# Side-chain replacements in a nanobody against a bacterial ACT domain-containing protein

The site on this bacterial ACT domain-containing protein poses a mixed chemical problem. Aromatic strand residues offer greasy surface, a glycine-rich turn offers mostly backbone, and a neighboring edge carries both positive and negative charges. One nanobody has to accommodate all three.

Target sequence: MPEEIRRVEYFYFWVEDKPGEAARLLGKLKDARVNLLSFNAFPGGGGQSQLTVVPEKPETFVATAKDAGVNPSGRRGCFLVQGDDHAGAAHDVLRRLAEAKVNCVASNGCSSAGGLFGMVIFVKPGDLPAASKALGVR

Starting nanobody: QVQLVESGGGLVQPGGSLRLSCVASGFTSSDDIFNWFRQAPGKEREFVAGVMVLFDSTYYADSVKGRFTVSRDDAKNTVYLQMNSLKPEDTGVYYCKRRGIFSSDALWGQGTQVTVSS

Modelled complex:
């Protein structure tokens, strides 16, 4: 099965770097039925951690995040790759970016029990048009 | 070994501006986290501002939000702290700190003095 590639939006925001704080916020998103396609969390120093999230519905996420007392970043673009889990899927996507001379700033991939493959790819904002063309998305 | 060298400190009047530089020799990494700290005489070092290079994301202590801005010049391996609307309470030695996202080891610069007084 060919991979499906979509342009999606991510946001980041800062939370206190203490036990349970990310879980508390994610619980509020769950209660408001805000589905996340992906997220990560990294400590930044100064007692703060950055959460980076890819919501399924960006507008609903923004409203819910503000109601929960956080101030998310502006909208930023990235790519979501989904398809069958096979050895060549990640290579094919990264090869196309490399051929277009687009630097992948960060990426992470994950497989699931159903043999599905998911991958989020981050590029510099100025590279979004070139990356979109290389990956065949608008 | 990587070294951090701060510069740009000095004596400035209240309401004035300074731009601090932190030059990182011998490296560039997308997983770097840079923080600015400051220490007033007789006080503990306190967090001022930070940037996570991977996402070009910034964050600030409440006492400096709206007045200070962190920026980067990757070509020069330099992190800047633009300080506007300076107050006497901003006086202190400003330190640049660097670590990786997954590393507990931090590298500190030697500091640069900022003095805000009439």
């Amino acid at each position: 099965m060919p991979e499906e590639i979509r342009r999606v939006e991510y946001f980041y925001f800062w939370v206190e770097d203490k036990p349970g704080e990310a879980a508390r916020l994610l619980g509020k998103l769950k209660d408001a039925r805000v589905n996340l396609l992906s997220f990560n969390a990294f400590p930044g120093g100064g007692g703060q951690s950055q959460l980076t999230v890819v919501p399924e519905k960006p507008e609903t996420f923004v409203a819910t995040a503000k109601d929960a007392g956080v101030n998310p970043s502006g909208r930023r673009g990235c790519f979501l790759v989904q398809g069958d889990d096979h050895a060549g899927a990640a290579h094919d996507v990264l090869r196309r970016l490399a051929e277009a001379k687009v630097n992948c700033v960060a990426s992470n991939g994950c497989s699931s029990a159903g043999g599905l493959f998911g991958m989020v790819i981050f590029v510099k904002p100025g590279d979004l048009p070139a990356a979109s063309k290389a990956l065949g998305v608008r | 070994q990587v070294q951090l060298v701060e510069s740009g400190g000095g004596l400035v009047q209240p309401g004035g501006s300074l731009r601090l530089s932190c030059v990182a020799s011998g490296f560039t990494s997308s997983d770097d986290i840079f923080n600015w700290f400051r220490q007033a005489p007789g006080k503990e070092r306190e967090f001022v501002a930070g940037v996570m290079v991977l996402f070009d994301s910034t964050y600030y202590a409440d006492s400096v939000k709206g007045r200070f801005t962190v920026s980067r010049d990757d070509a020069k391996n330099t992190v800047y702290l633009q300080m506007n609307s300076l107050k006497p309470e901003d006086t202190g030695v400003y330190y640049c700190k660097r670590r990786g996202i997954f590393s507990s080891d931090a590298l500190w610069g030697q500091g640069t003095q900022v003095t805000v007084s009439s």

All structures and binding changes here come from computation, not experiment. Numbering is sequential along each chain rather than by an antibody scheme, and residues belong to the binder unless assigned to the target.

## Step 1: Thr58→Asn

Predicted binding after Thr58→Asn remains comparable. This CDR2 position hydrogen-bonds to target Trp14 through its own backbone, which either residue can supply. The starting design stays the running best.

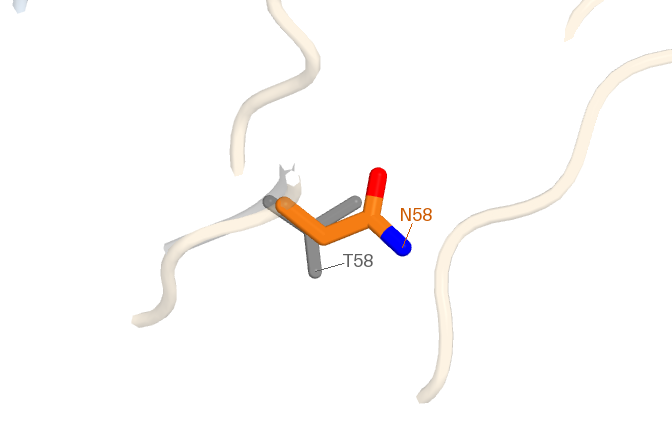
Thr58→Asn, with no target residue near enough to draw; close-ups show old side chains in gray, new ones in orange and target residues in blue. Dashes in these pictures mark polar contacts in a single prediction; some don't hold up in repeat predictions, and the text doesn't count them.

## Step 2: Ser30→Asp, Asp31→Arg, Thr58→Ser

In this variant, the modelled interaction is strengthened. CDR1, previously almost idle at these positions, engages: Asp30 forms a salt bridge with target Lys124, despite the nearby negative charge of target Asp127, and Arg31 hydrogen-bonds to the backbone of target Cys104 and Val105. Ser58 keeps its backbone bond. The three share the credit and carry forward.

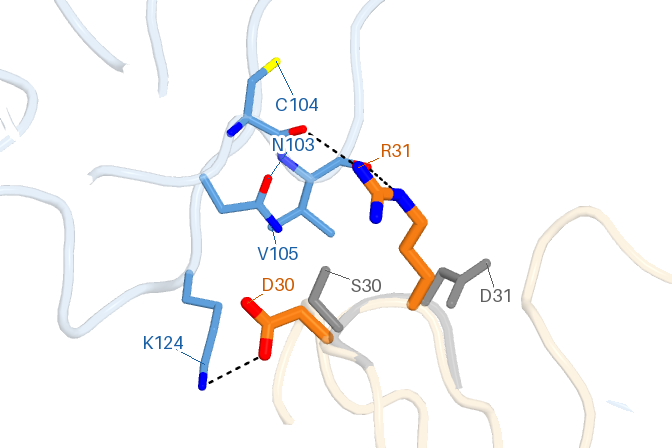
Ser30→Asp and Asp31→Arg by target Asn103, Cys104, Val105 and Lys124, with the old binder overlaid on the new pose.

## Step 3: Tyr59→His

Applied to the running best, Tyr59→His is predicted to favor binding and is kept. The smaller CDR2 ring still meets target Trp14, Gly44 and Gln48 and bonds to the Gly45 backbone. It may fit the turn more comfortably, but no added contact explains the gain.

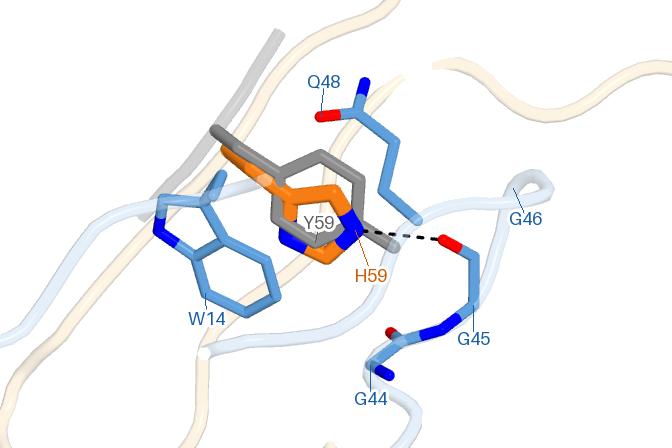
Tyr59→His beside target Trp14, Gly44, Gly45 and Gln48.

## Step 4: Asp30→Ala, Asp56→Glu

The computed verdict on this pair is improved binding. Ala30 gives up the salt bridge, escapes the charge of target Asp127, and rests against target Asn103 and Lys124. In CDR2, the longer Glu56 reaches target Pro125, which aspartate only grazed. Either could be responsible, and both are kept.

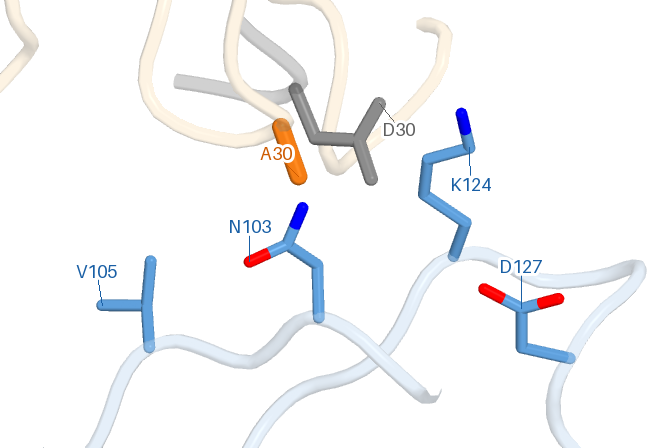
Asp30→Ala near target Asn103, Val105, Lys124 and Asp127.

## Step 5: Glu56→Asp, His59→Tyr

This variant's predicted affinity probably sinks far below the running best. Asp56 falls short of target Pro125. Tyr59 bonds only to the target's Gly44 backbone, whereas histidine in the running best also reaches Gly45. Both reversions are discarded.

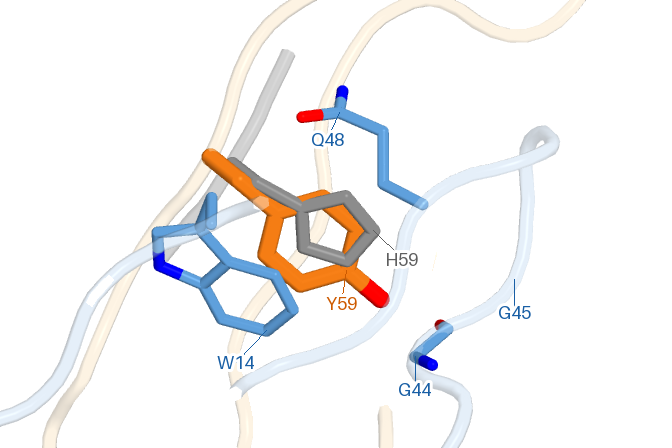
His59→Tyr with target Trp14, Gly44, Gly45 and Gln48.

## Step 6: Val53→Asn, Phe55→Leu

Predicted binding after these CDR2 replacements deteriorates sharply. Leu55 keeps target Tyr10 and Phe122 but trades target Phe42 and Gln50 for Tyr12 and Thr52. Asn53 finds no lasting partner, though valine contributed little contact. A flat ring may suit this aromatic patch better.

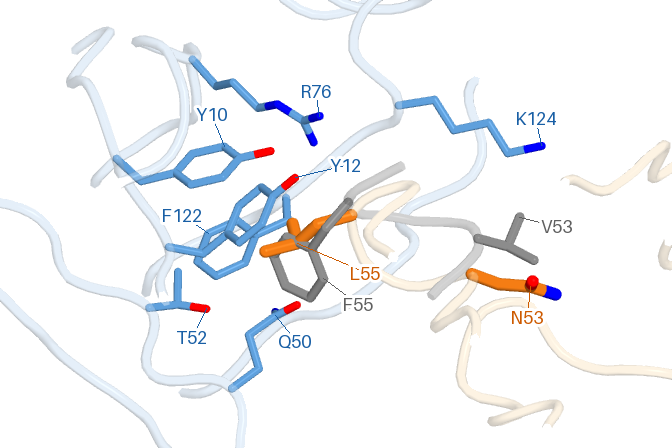
Phe55→Leu and Val53→Asn among target Tyr10, Tyr12, Gln50 and Phe122.

## Step 7: Arg99→Glu, Ile101→Phe

In this CDR3 variant, the computed interaction is weakened. Arg99 donates a hydrogen bond to the backbone of target Pro43, which a carboxylate cannot do. Phe101 touches target Phe42 just as isoleucine does, so the lost bond is the likelier cause.

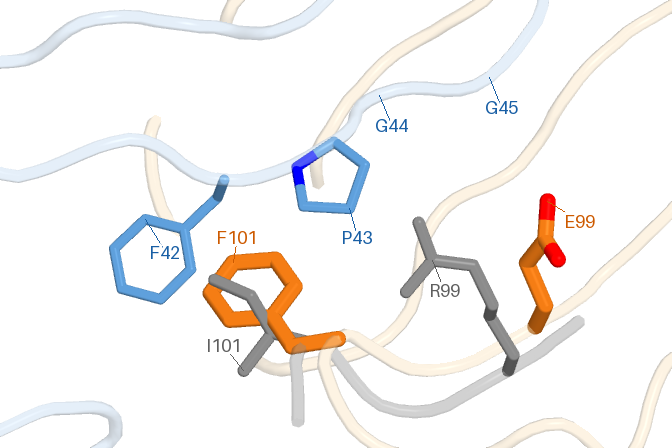
Ile101→Phe and Arg99→Glu by target Phe42, Pro43 and Gly44.

## Step 8: Val53→Tyr, Leu54→Pro, Phe55→Gly

Applied together, these replacements are expected to disfavor binding strongly. Tyr53 reaches target Val105, while Pro54 shifts toward target Tyr10 and Thr52, partly taking the vacated ring's place. Gly55 offers only backbone bonds, apparently poor compensation for the lost aromatic packing.

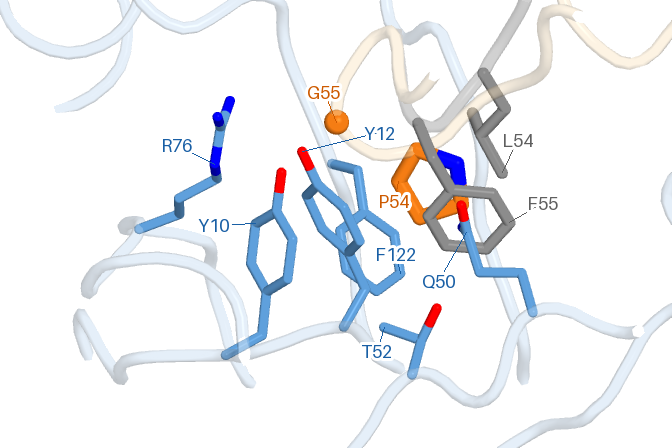
Leu54→Pro and Phe55→Gly near target Tyr10, Gln50, Arg76 and Phe122, with the old binder overlaid on the new pose.

## Step 9: His59→Tyr, Arg99→Lys

The computed verdict is greatly reduced binding. Lys99 preserves the charge but loses the bond to target Pro43, perhaps for want of arginine's reach. Tyr59 retains the bonds to the target's glycine turn, while Ala30 and Arg31 lose contacts. Blame cannot be divided.

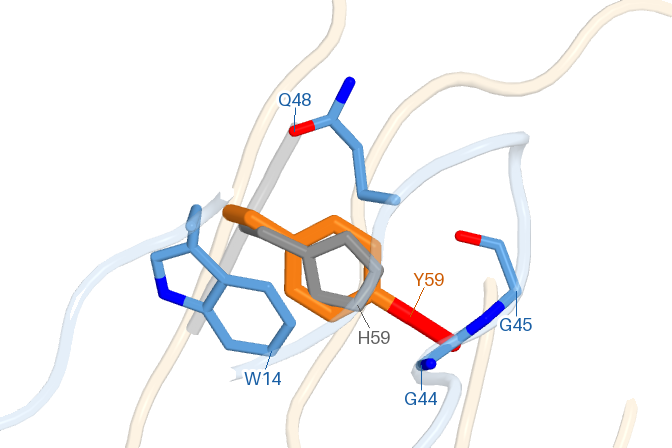
His59→Tyr against target Trp14, Gly44, Gly45 and Gln48.

## Step 10: Ser57→Arg, Phe102→Leu

Affinity is predicted to fall far below the running best, and the complex cannot be modelled reliably. Ser57 in CDR2 normally lies against target Tyr12 and bonds to target Gln50, where arginine may be too bulky. Leu102 also removes a CDR3 ring that contacts target Phe42 and Val105.

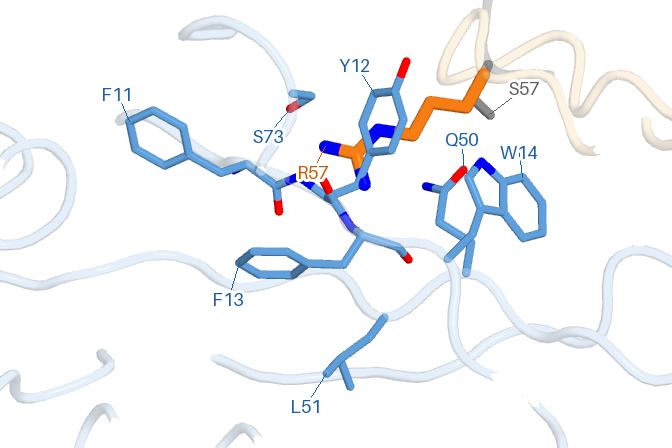
Ser57→Arg near target Tyr12, Trp14 and Gln50, with the variant overlaid on the earlier pose.

## Step 11: His59→Leu, Ile101→Tyr

Modelled binding after this pair deteriorates. Leu59 touches the same target residues as histidine but cannot hydrogen-bond to the glycine turn, a plausible cost. Tyr101 gains no partner beyond target Phe42.

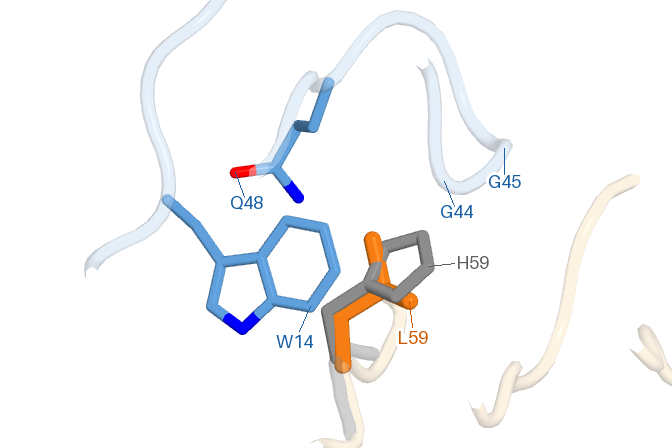
His59→Leu beside target Trp14, Gly44, Gly45 and Gln48.

## Step 12: Arg31→Thr, His59→Tyr

In this variant, the predicted interaction is greatly weakened. The short Thr31 loses arginine's hold on target Cys104 and Val105. Tyr59 bonds to target Gln48 instead of the glycine backbone, so two regions are disturbed at once.

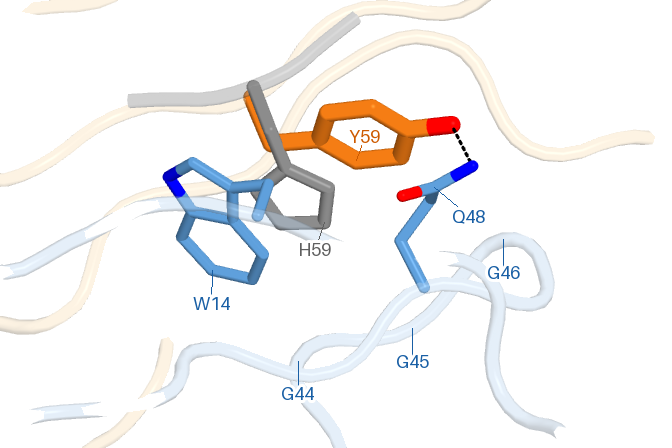
His59→Tyr near target Trp14, Gln48 and the Gly44–Gly46 turn.

## Step 13: His59→Tyr

Applied alone, His59→Tyr is predicted to disfavor binding strongly. The bond to target Gly45 disappears, and Phe55 leaves target Phe42. Tyrosine fares poorly even when it keeps both glycine bonds, so ring size may matter more. This replacement alone could account for the losses in steps 5, 9 and 12.

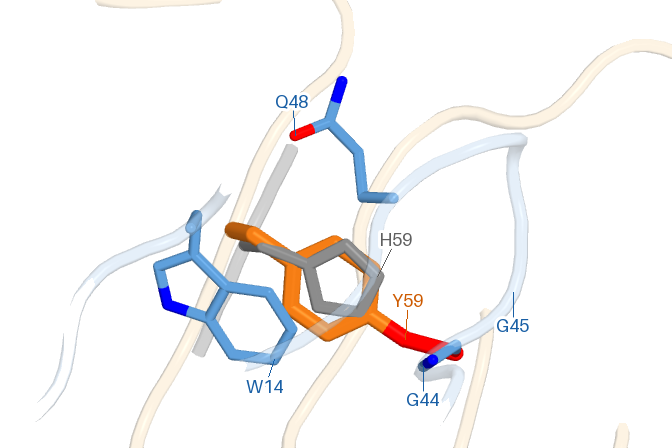
His59→Tyr with target Trp14, Gly44, Gly45 and Gln48.

## Step 14: Ser58→Ile

The computed verdict on Ser58→Ile is reduced binding. The backbone bond to target Trp14 is lost, as is the bond from His59 to target Gly44. Since serine, threonine and asparagine all keep the Trp14 bond, isoleucine may shift the local backbone.

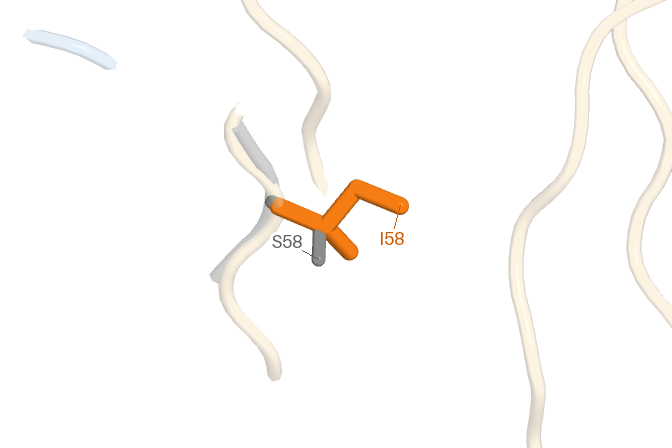
Ser58→Ile, with no target residue near enough to draw.

## Step 15: Ser57→Met, Ser58→Glu, Ile101→Asn

Expected affinity sinks far below the running best, with no dependable model of the complex. Met57 removes the hydroxyl that bonds to target Gln50, Glu58 adds charge, and Asn101 replaces a greasy partner of target Phe42. Enlarging position 57 is shared with step 10, but is never isolated.

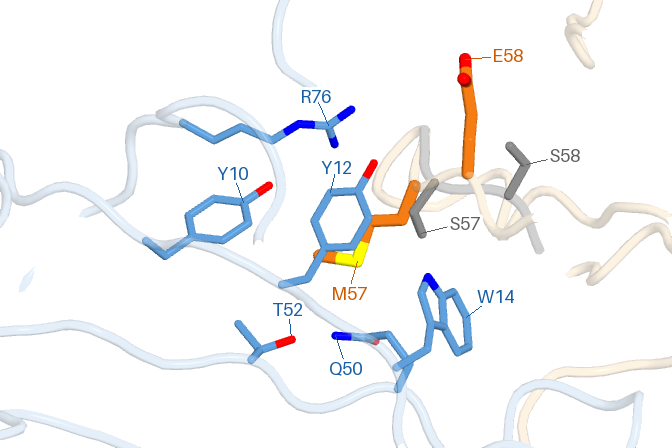
Ser57→Met and Ser58→Glu near target Tyr12, Trp14 and Gln50.

## Step 16: Leu54→Gly, Ser58→Phe

Predicted binding after this pair remains comparable, and the running best stands. Gly54 surrenders leucine's packing against target Val105, Phe122, Val123 and Lys124, but Phe55 picks up Val105, perhaps compensating. Phe58 retains the bond to target Trp14, so bulk alone seems not to explain isoleucine's result.

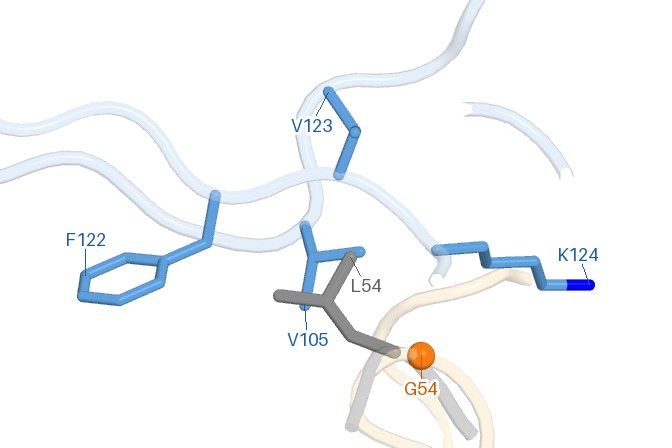
Leu54→Gly beside target Val105, Phe122, Val123 and Lys124.

## Step 17: Ala30→Asp, Ile33→Val

In this CDR1 variant, the modelled interaction is strengthened. Asp30 restores the salt bridge to target Lys124 and adds a hydrogen bond to target Asn103, although target Asp127 is again close. Val33 settles against target Gly44, which isoleucine only brushed. Both carry forward, their separate contributions unknown.

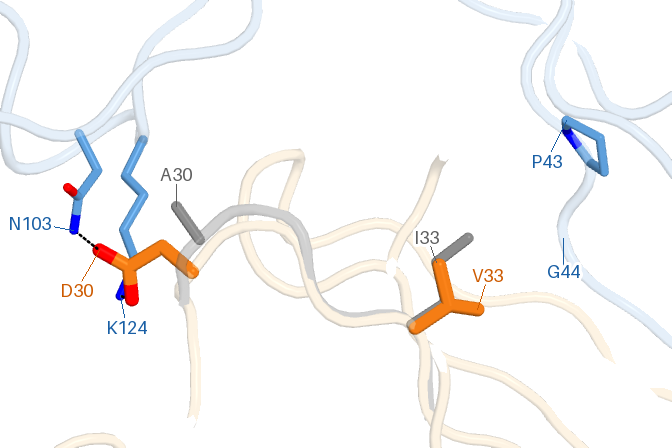
Ala30→Asp and Ile33→Val with target Pro43, Gly44, Asn103 and Lys124.

## Step 18: Glu56→Phe

Applied to the running best, Glu56→Phe is predicted to disfavor binding strongly and is dropped. Position 56 exchanges contact with target Pro125 for a backbone bond to target Arg76, while Asp30 loses its packing against target Asn103 and Lys124. The ring may tilt the binder away from this charged edge.

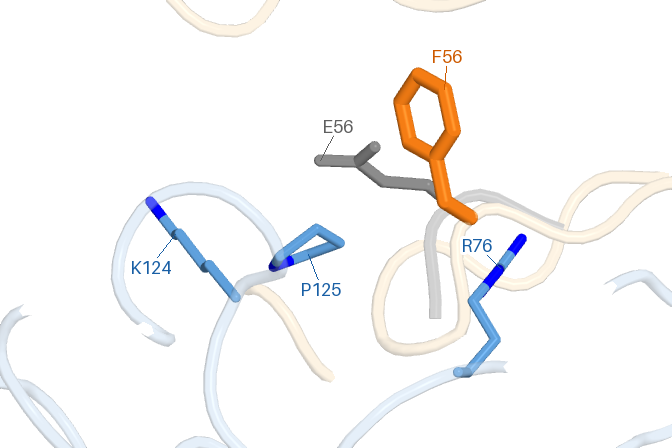
Glu56→Phe near target Arg76, Lys124 and Pro125.

## The resulting design

The overall best is the step 17 design, carrying Ser30→Asp, Asp31→Arg, Ile33→Val, Asp56→Glu, Thr58→Ser and Tyr59→His. It is predicted to bind far better than the start, through a confidently modelled interface.

Final nanobody: QVQLVESGGGLVQPGGSLRLSCVASGFTSDRDVFNWFRQAPGKEREFVAGVMVLFESSHYADSVKGRFTVSRDDAKNTVYLQMNSLKPEDTGVYYCKRRGIFSSDALWGQGTQVTVSS

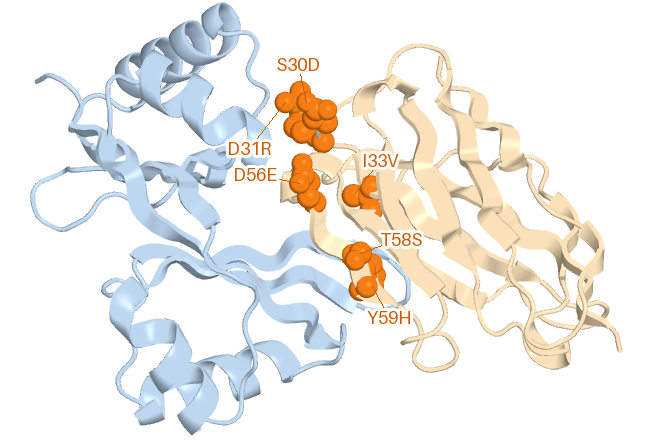
The whole final complex, with the target in pale blue, the binder in pale orange and side chains that differ from the start as orange spheres.

## What this target wants

The predictions favor hydrophobic cover for the target's aromatic strands, supplied by Met52, Phe55, Ile101 and Phe102, beside a small, polar Ser57. At the glycine turn they favor hydrogen-bond donors, Asn35, Arg99 and especially His59, with a compact Val33. At the charged edge they favor Arg31 reaching the target backbone, Glu56 reaching target Pro125, and Asp30 pairing with target Lys124, as framework Asp74 also does. Position 58 seems to need mainly its backbone bond, and Leu54 appears replaceable in at least one combination.

The clearest things to avoid, each tested alone, are tyrosine at 59, phenylalanine at 56 and isoleucine at 58. Removing the ring at 55, enlarging 57 and replacing Arg99 also look unfavorable, though only in combination with other replacements.